# Editing a minibinder against a DUF2258 protein

The target was a DUF2258 domain-containing protein from the TACK group of archaea, possibly a single domain of the full protein. Its site was a helical surface mixing basic, aromatic and small side chains.

Target sequence: MPTLSTGLIIAGAYADKLRRTLFAQLSDRVKSGEIDSKEVARAAAEVNQLLFNIIVEDLKMNKGDVVRVRVDYEIEGSQIKWNYSTLQLEAFKRIDDNQVMDVVKKRIQELG

Starting binder, 73 residues: DDELVVSVSFGEDEENTLKLYYDSDEDRYYAEYGGETYYLDENDEEAEELIDASKDDPDFGYPVDKFLFKILQ

The predicted pose of the binder on its target:
Amino acid sequence: MPTLSTGLIIAGAYADKLRRTLFAQLSDRVKSGEIDSKEVARAAAEVNQLLFNIIVEDLKMNKGDVVRVRVDYEIEGSQIKWNYSTLQLEAFKRIDDNQVMDVVKKRIQELG
Amino acid sequence: DDELVVSVSFGEDEENTLKLYYDSDEDRYYAEYGGETYYLDENDEEAEELIDASKDDPDFGYPVDKFLFKILQ
């Protein structure tokens, strides 16, 4: 069962990365005509819609945050079937820059 | 001639490129993908979102997928 993984990526790029990764994984099957490129695009749009609801709407992540998506899929006939029970999402929120710099400045002051 | 408004590639092959054009003579958008042409109304909501996203994407790249899902149904 093939697995799609984006790796760690800036959250603002999740949809583009997922779509390009799926096309890259299925490139040979598209070239051979086993899978229609329109089916690959449909499948990417399906999972990207679910992830938009989660990453953007539910978790309210910022584009500068980080995610990693991993999900298995099967190819049945000429169709892609996501195995959503295998979906794993890692989400990493960026700490506010002002909060971070406040801590940095306090520690620097302790050196003086 | 028609104005190319959006072009998004998903790989090296031209067949995996989504192109959106504006036809000023017919006053409408149309898209090309996978060797096929999809005609749209001038005020197509998903096309307008795609155009806006090509300039400043607030929706994490998802407008591309939303548009594709619409035209491939």

All structures and binding outcomes were computed, and none was checked by experiment. Each variant was compared with the working design, the best one up to that point. Edited residues always belong to the binder, and their contact partners to the target.

## D59E + Y62E

Loop residue D59 lay against target F52, while Y62, in the binder's second helix, packed on N48, Q49 and F52. Predicted affinity decreased sharply, and no reliable pose emerged. Replacing a ring with a charge beside F52 may have been costly, although the edits were not separated.

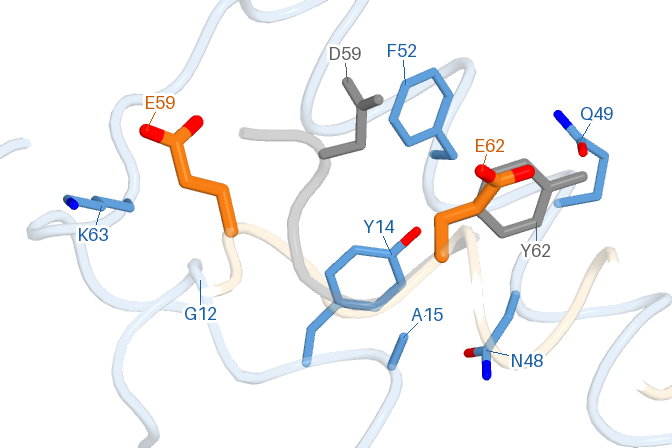
Y62E and D59E near target N48, Q49 and F52, with old side chains in gray, new ones in orange and target residues in blue. Dashes in these pictures mark polar contacts in a single prediction; a bond that most other predictions lack is treated as absent in the text.

## Y33W

Y33, on the third strand, hydrogen-bonded to the backbone of target S37 and packed on S37, K38 and A41. With tryptophan, predicted affinity decreased. W33 kept that packing and reached F23, but the hydrogen bond disappeared, as did binder D59's contact with F52. The tyrosine hydroxyl probably mattered more than extra ring surface.

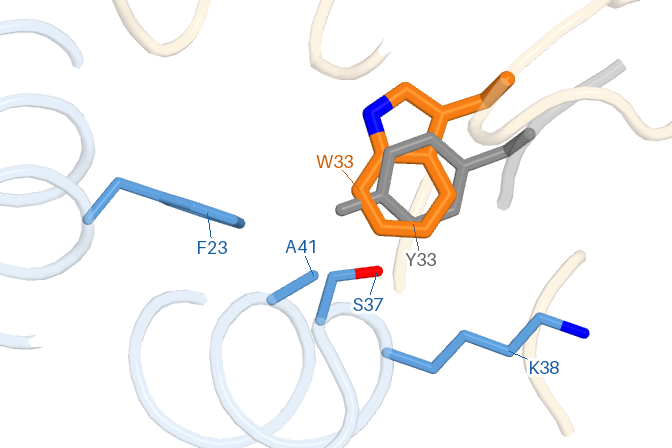
Y33W with target F23, S37, K38 and A41.

## F10Y

Loop residue F10 rested on target R19 and F23. Adding a hydroxyl brought a large decrease in predicted affinity and left the pose uncertain. The polar group may have lacked room or a partner there.

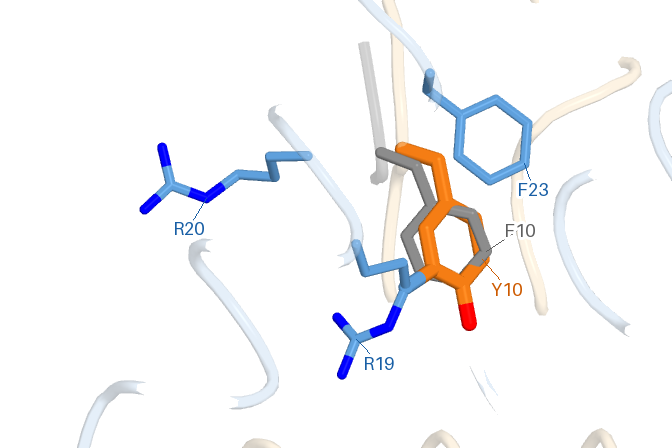
F10Y with target R19, R20 and F23.

## Y33V + D65N

Y33 bonded to target S37. D65, in the second helix, formed a salt bridge with R19, hydrogen-bonded to N48 and packed on A45 and N48. Predicted affinity decreased steeply, with no dependable pose. Valine lacks tyrosine's reach and hydroxyl, and asparagine lacks the charge, so either could have been responsible.

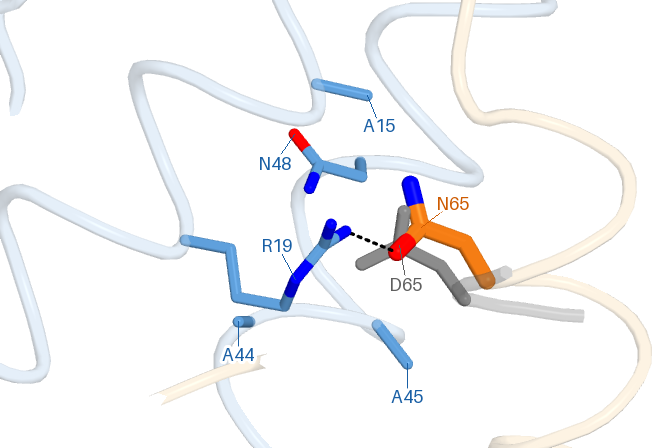
D65N with target R19, A45 and N48.

## E15L

Loop residue E15 only grazed target V30 and S37. Predicted affinity was essentially unchanged, and the edit was not kept. The backbone of L15 and neighboring binder N16 both gained hydrogen bonds to S37, but neither used the leucine side chain, which apparently added little.

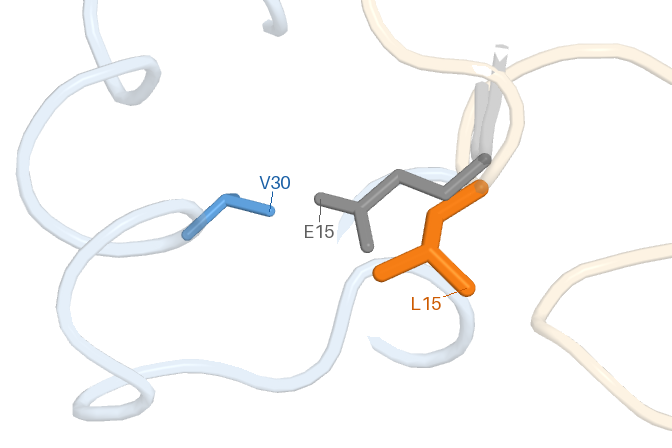
E15L with target V30.

## D57E + V64S

Loop residue D57 made a backbone hydrogen bond with target K63, and V64, in the second helix, packed on R19. The pair greatly decreased predicted affinity, and no pose could be trusted. Serine may have removed nonpolar cover from the arginine, though an effect of the longer E57 could not be excluded.

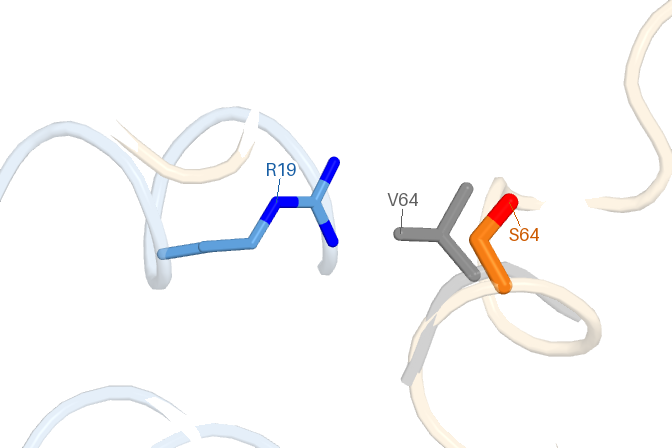
V64S with target R19.

## F10L + Y62F

F10 contacted target R19 and F23, and Y62 contacted N48, Q49 and F52. Predicted affinity held about level, so the working design was retained. L10 and F62 kept the same partners, suggesting that nonpolar packing sufficed without a ring at 10 or a hydroxyl at 62.

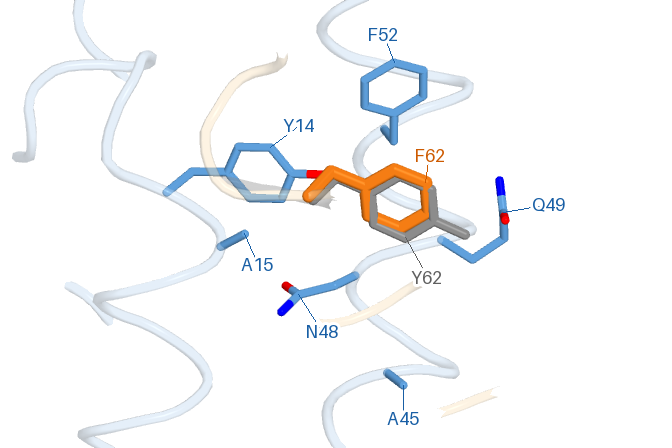
Y62F with target N48, Q49 and F52.

## D59W + F60D

D59 touched target F52, and its loop neighbor F60 packed on A11, G12, Y14, V56, N62 and K63. A decrease in predicted affinity followed. W59 took over much of that patch (A11, G12, V56 and K63), D60 only brushed K63, and binder F69 gained Q49. The relocated ring or the acid at 60 may have suited the loop poorly.

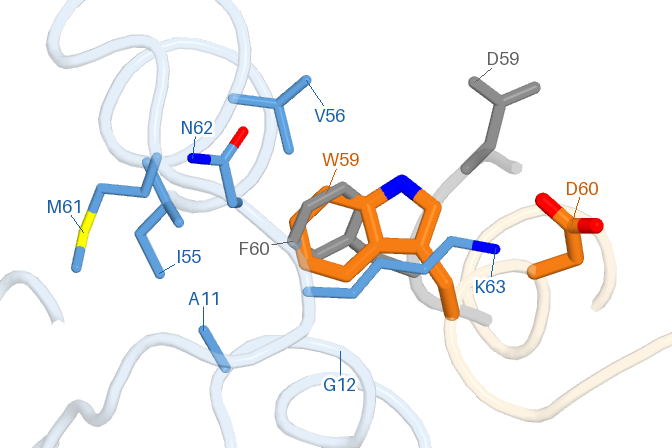
F60D and D59W with target A11, G12, V56 and K63.

## G34E + D57Q

G34, in a loop, lightly touched target K38, and D57 had its backbone bond to K63. Predicted affinity decreased. E34 packed on and hydrogen-bonded to S37, the K63 bond passed from position 57 to binder P58, and D59 left F52. These exchanges did not clearly explain the result.

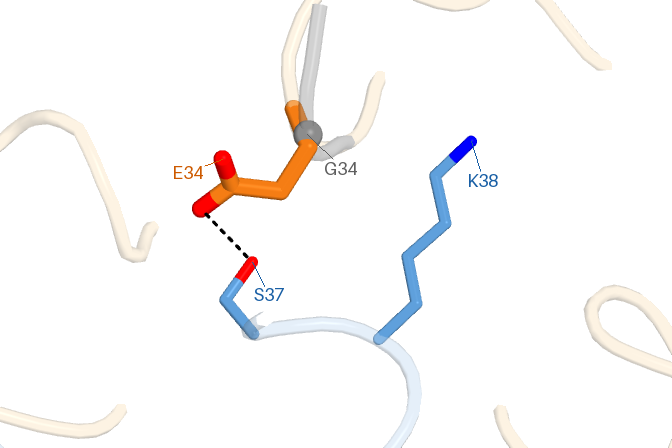
G34E with target S37 and K38.

## Y33E + E36Q

Y33 packed on target S37, K38 and A41, while E36, on the fourth strand, formed a salt bridge with K38. This variant showed a large decrease in predicted affinity and no credible pose. An acid at 33 apparently could not make up for the combined loss of the tyrosine and the original ion pair.

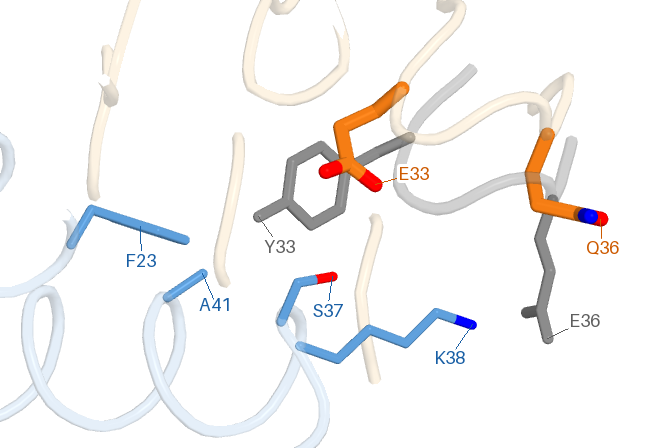
Y33E and E36Q with target S37, K38 and A41.

## F69V

F69, in the second helix, packed on target A45. Valine decreased predicted affinity. It still touched A45, but its short, β-branched side chain may have filled the space less well, and it is generally less suited to helices.

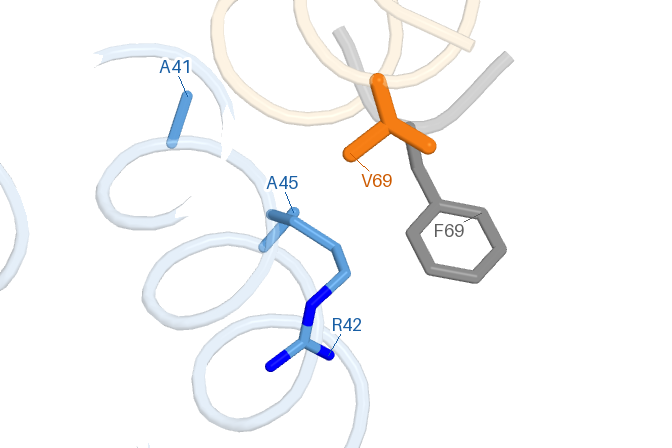
F69V with target A41, R42 and A45.

## S9E + G61Y

S9, on the first strand, and G61, in a loop, made backbone hydrogen bonds with target R20 and R19, respectively. Predicted affinity decreased, and the pose became unreliable. A bulky ring may not have fitted in place of glycine, though S9E could also have contributed.

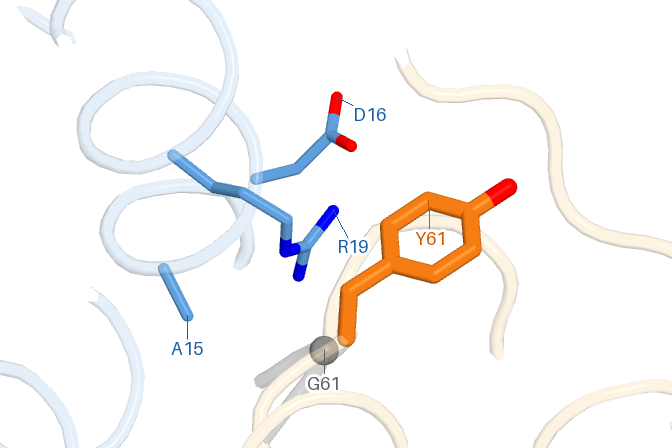
G61Y with target A15, D16 and R19.

## E36N + Y62L

E36 paired with target K38, and Y62 lay across N48, Q49 and F52. Here predicted affinity decreased, with no convincing placement of the binder. The lost charge, the lost flat ring or both could have accounted for it.

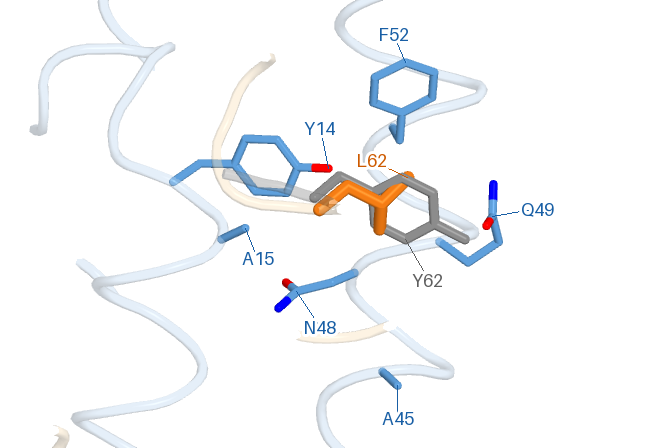
Y62L with target N48, Q49 and F52.

## G61A

G61 bonded through its backbone to target R19. One added methyl group decreased predicted affinity. A61 kept that bond, added a backbone bond to G12 and packed on D16, while binder D59 lost F52. Together with the G61Y variant, this suggested that the loop needed glycine's small size or flexibility.

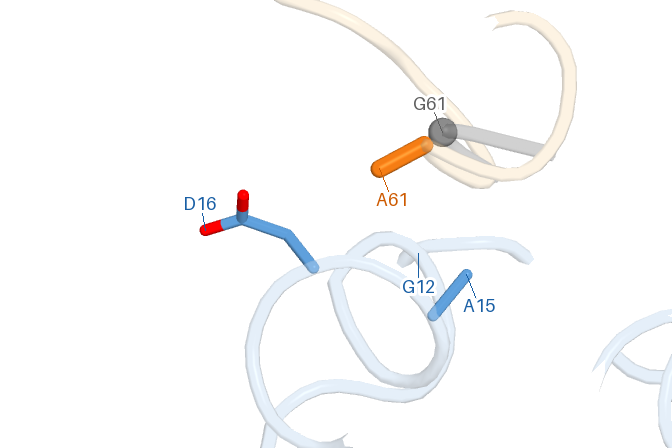
G61A with target G12, A15 and D16.

## D65R + L72F

D65 engaged target R19, A45 and N48, and L72, near the binder's C-terminus, packed on K38. Predicted affinity decreased heavily, and no firm pose was found. Arginine at 65 would put a like charge against R19, a plausible cause, although L72F was not tested alone.

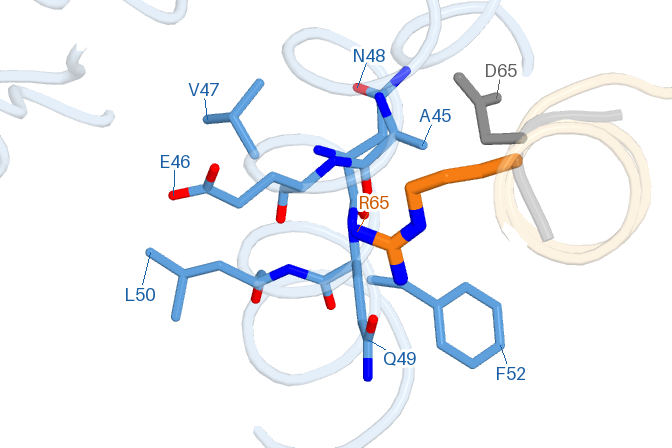
D65R overlaid on the earlier design's pose, with target A45, N48, Q49 and F52.

## S9M + F60G

S9 had a backbone bond to target R20, and F60 covered the patch around A11, Y14 and V56. Predicted affinity increased, and this variant became the working design.

M9 had no persistent contact, and G60 only skimmed target D16. Binder G34 gained a backbone bond to K38, but the E36–K38 salt bridge, D57–K63 bond and D59–F52 contact were lost, and D57 and D59 approached the like-charged D16. These contacts did not explain the gain. Glycine may have let the loop settle differently, but neither edit was isolated.

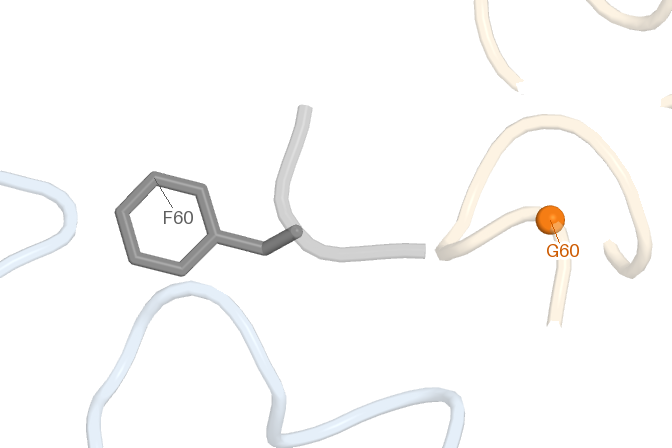
F60G with the old binder overlaid on the new pose, and no target residue near enough to be drawn.

## F69L

In the new working design, F69 packed on target A45, E46 and Q49. Leucine increased predicted affinity and was carried forward. L69 kept A45 and Q49 but not E46, and binder Y33 gained another hydrogen bond to S37. Leucine may have fitted more easily than the ring while reaching further than valine, which was tested in the earlier background.

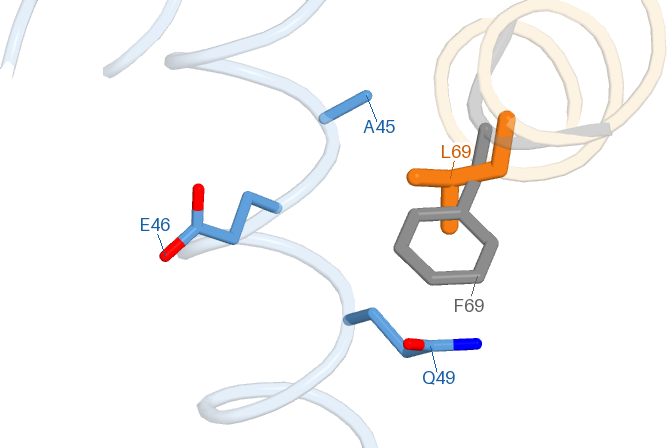
F69L with target A45, E46 and Q49.

## The resulting design

The best design overall carried S9M + F60G + F69L. Its predicted affinity was far above that of the starting binder, and its interface was modelled with confidence.

Final sequence: DDELVVSVMFGEDEENTLKLYYDSDEDRYYAEYGGETYYLDENDEEAEELIDASKDDPDGGYPVDKFLLKILQ

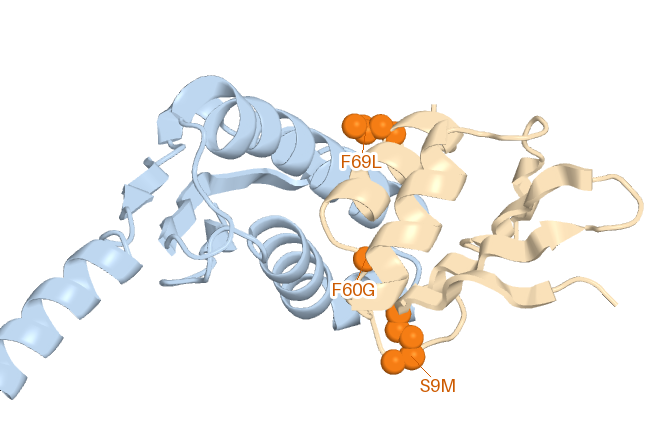
The final complex, with the target in pale blue, the binder in pale orange and the side chains that differ from the start as orange spheres.

## What this target wants from a binder

The predictions favored a binder that surrounded target R19, with an acid at binder position 65, nonpolar packing from V64 and F10 (or leucine), and a backbone bond from G61. Target S37, K38 and A41 were best served by tyrosine at 33, with binder E36 and L72 also against K38. An aromatic ring at 62 suited target N48, Q49 and F52, and leucine at 69 suited A45 and Q49. Glycine at 60, alongside M9, was favored over the original ring despite that ring's broad contacts. In the final model, binder D59 formed a salt bridge with target R20, although it and D57 remained near the acidic D16.

The predictions disfavored tyrosine at 10, tryptophan at 33, alanine at 61 and valine at 69, each tested alone. On the weaker evidence of paired edits, they also argued against removing the charge at 65 or the ring at 33 or 62. Added contacts alone were a poor guide to predicted affinity.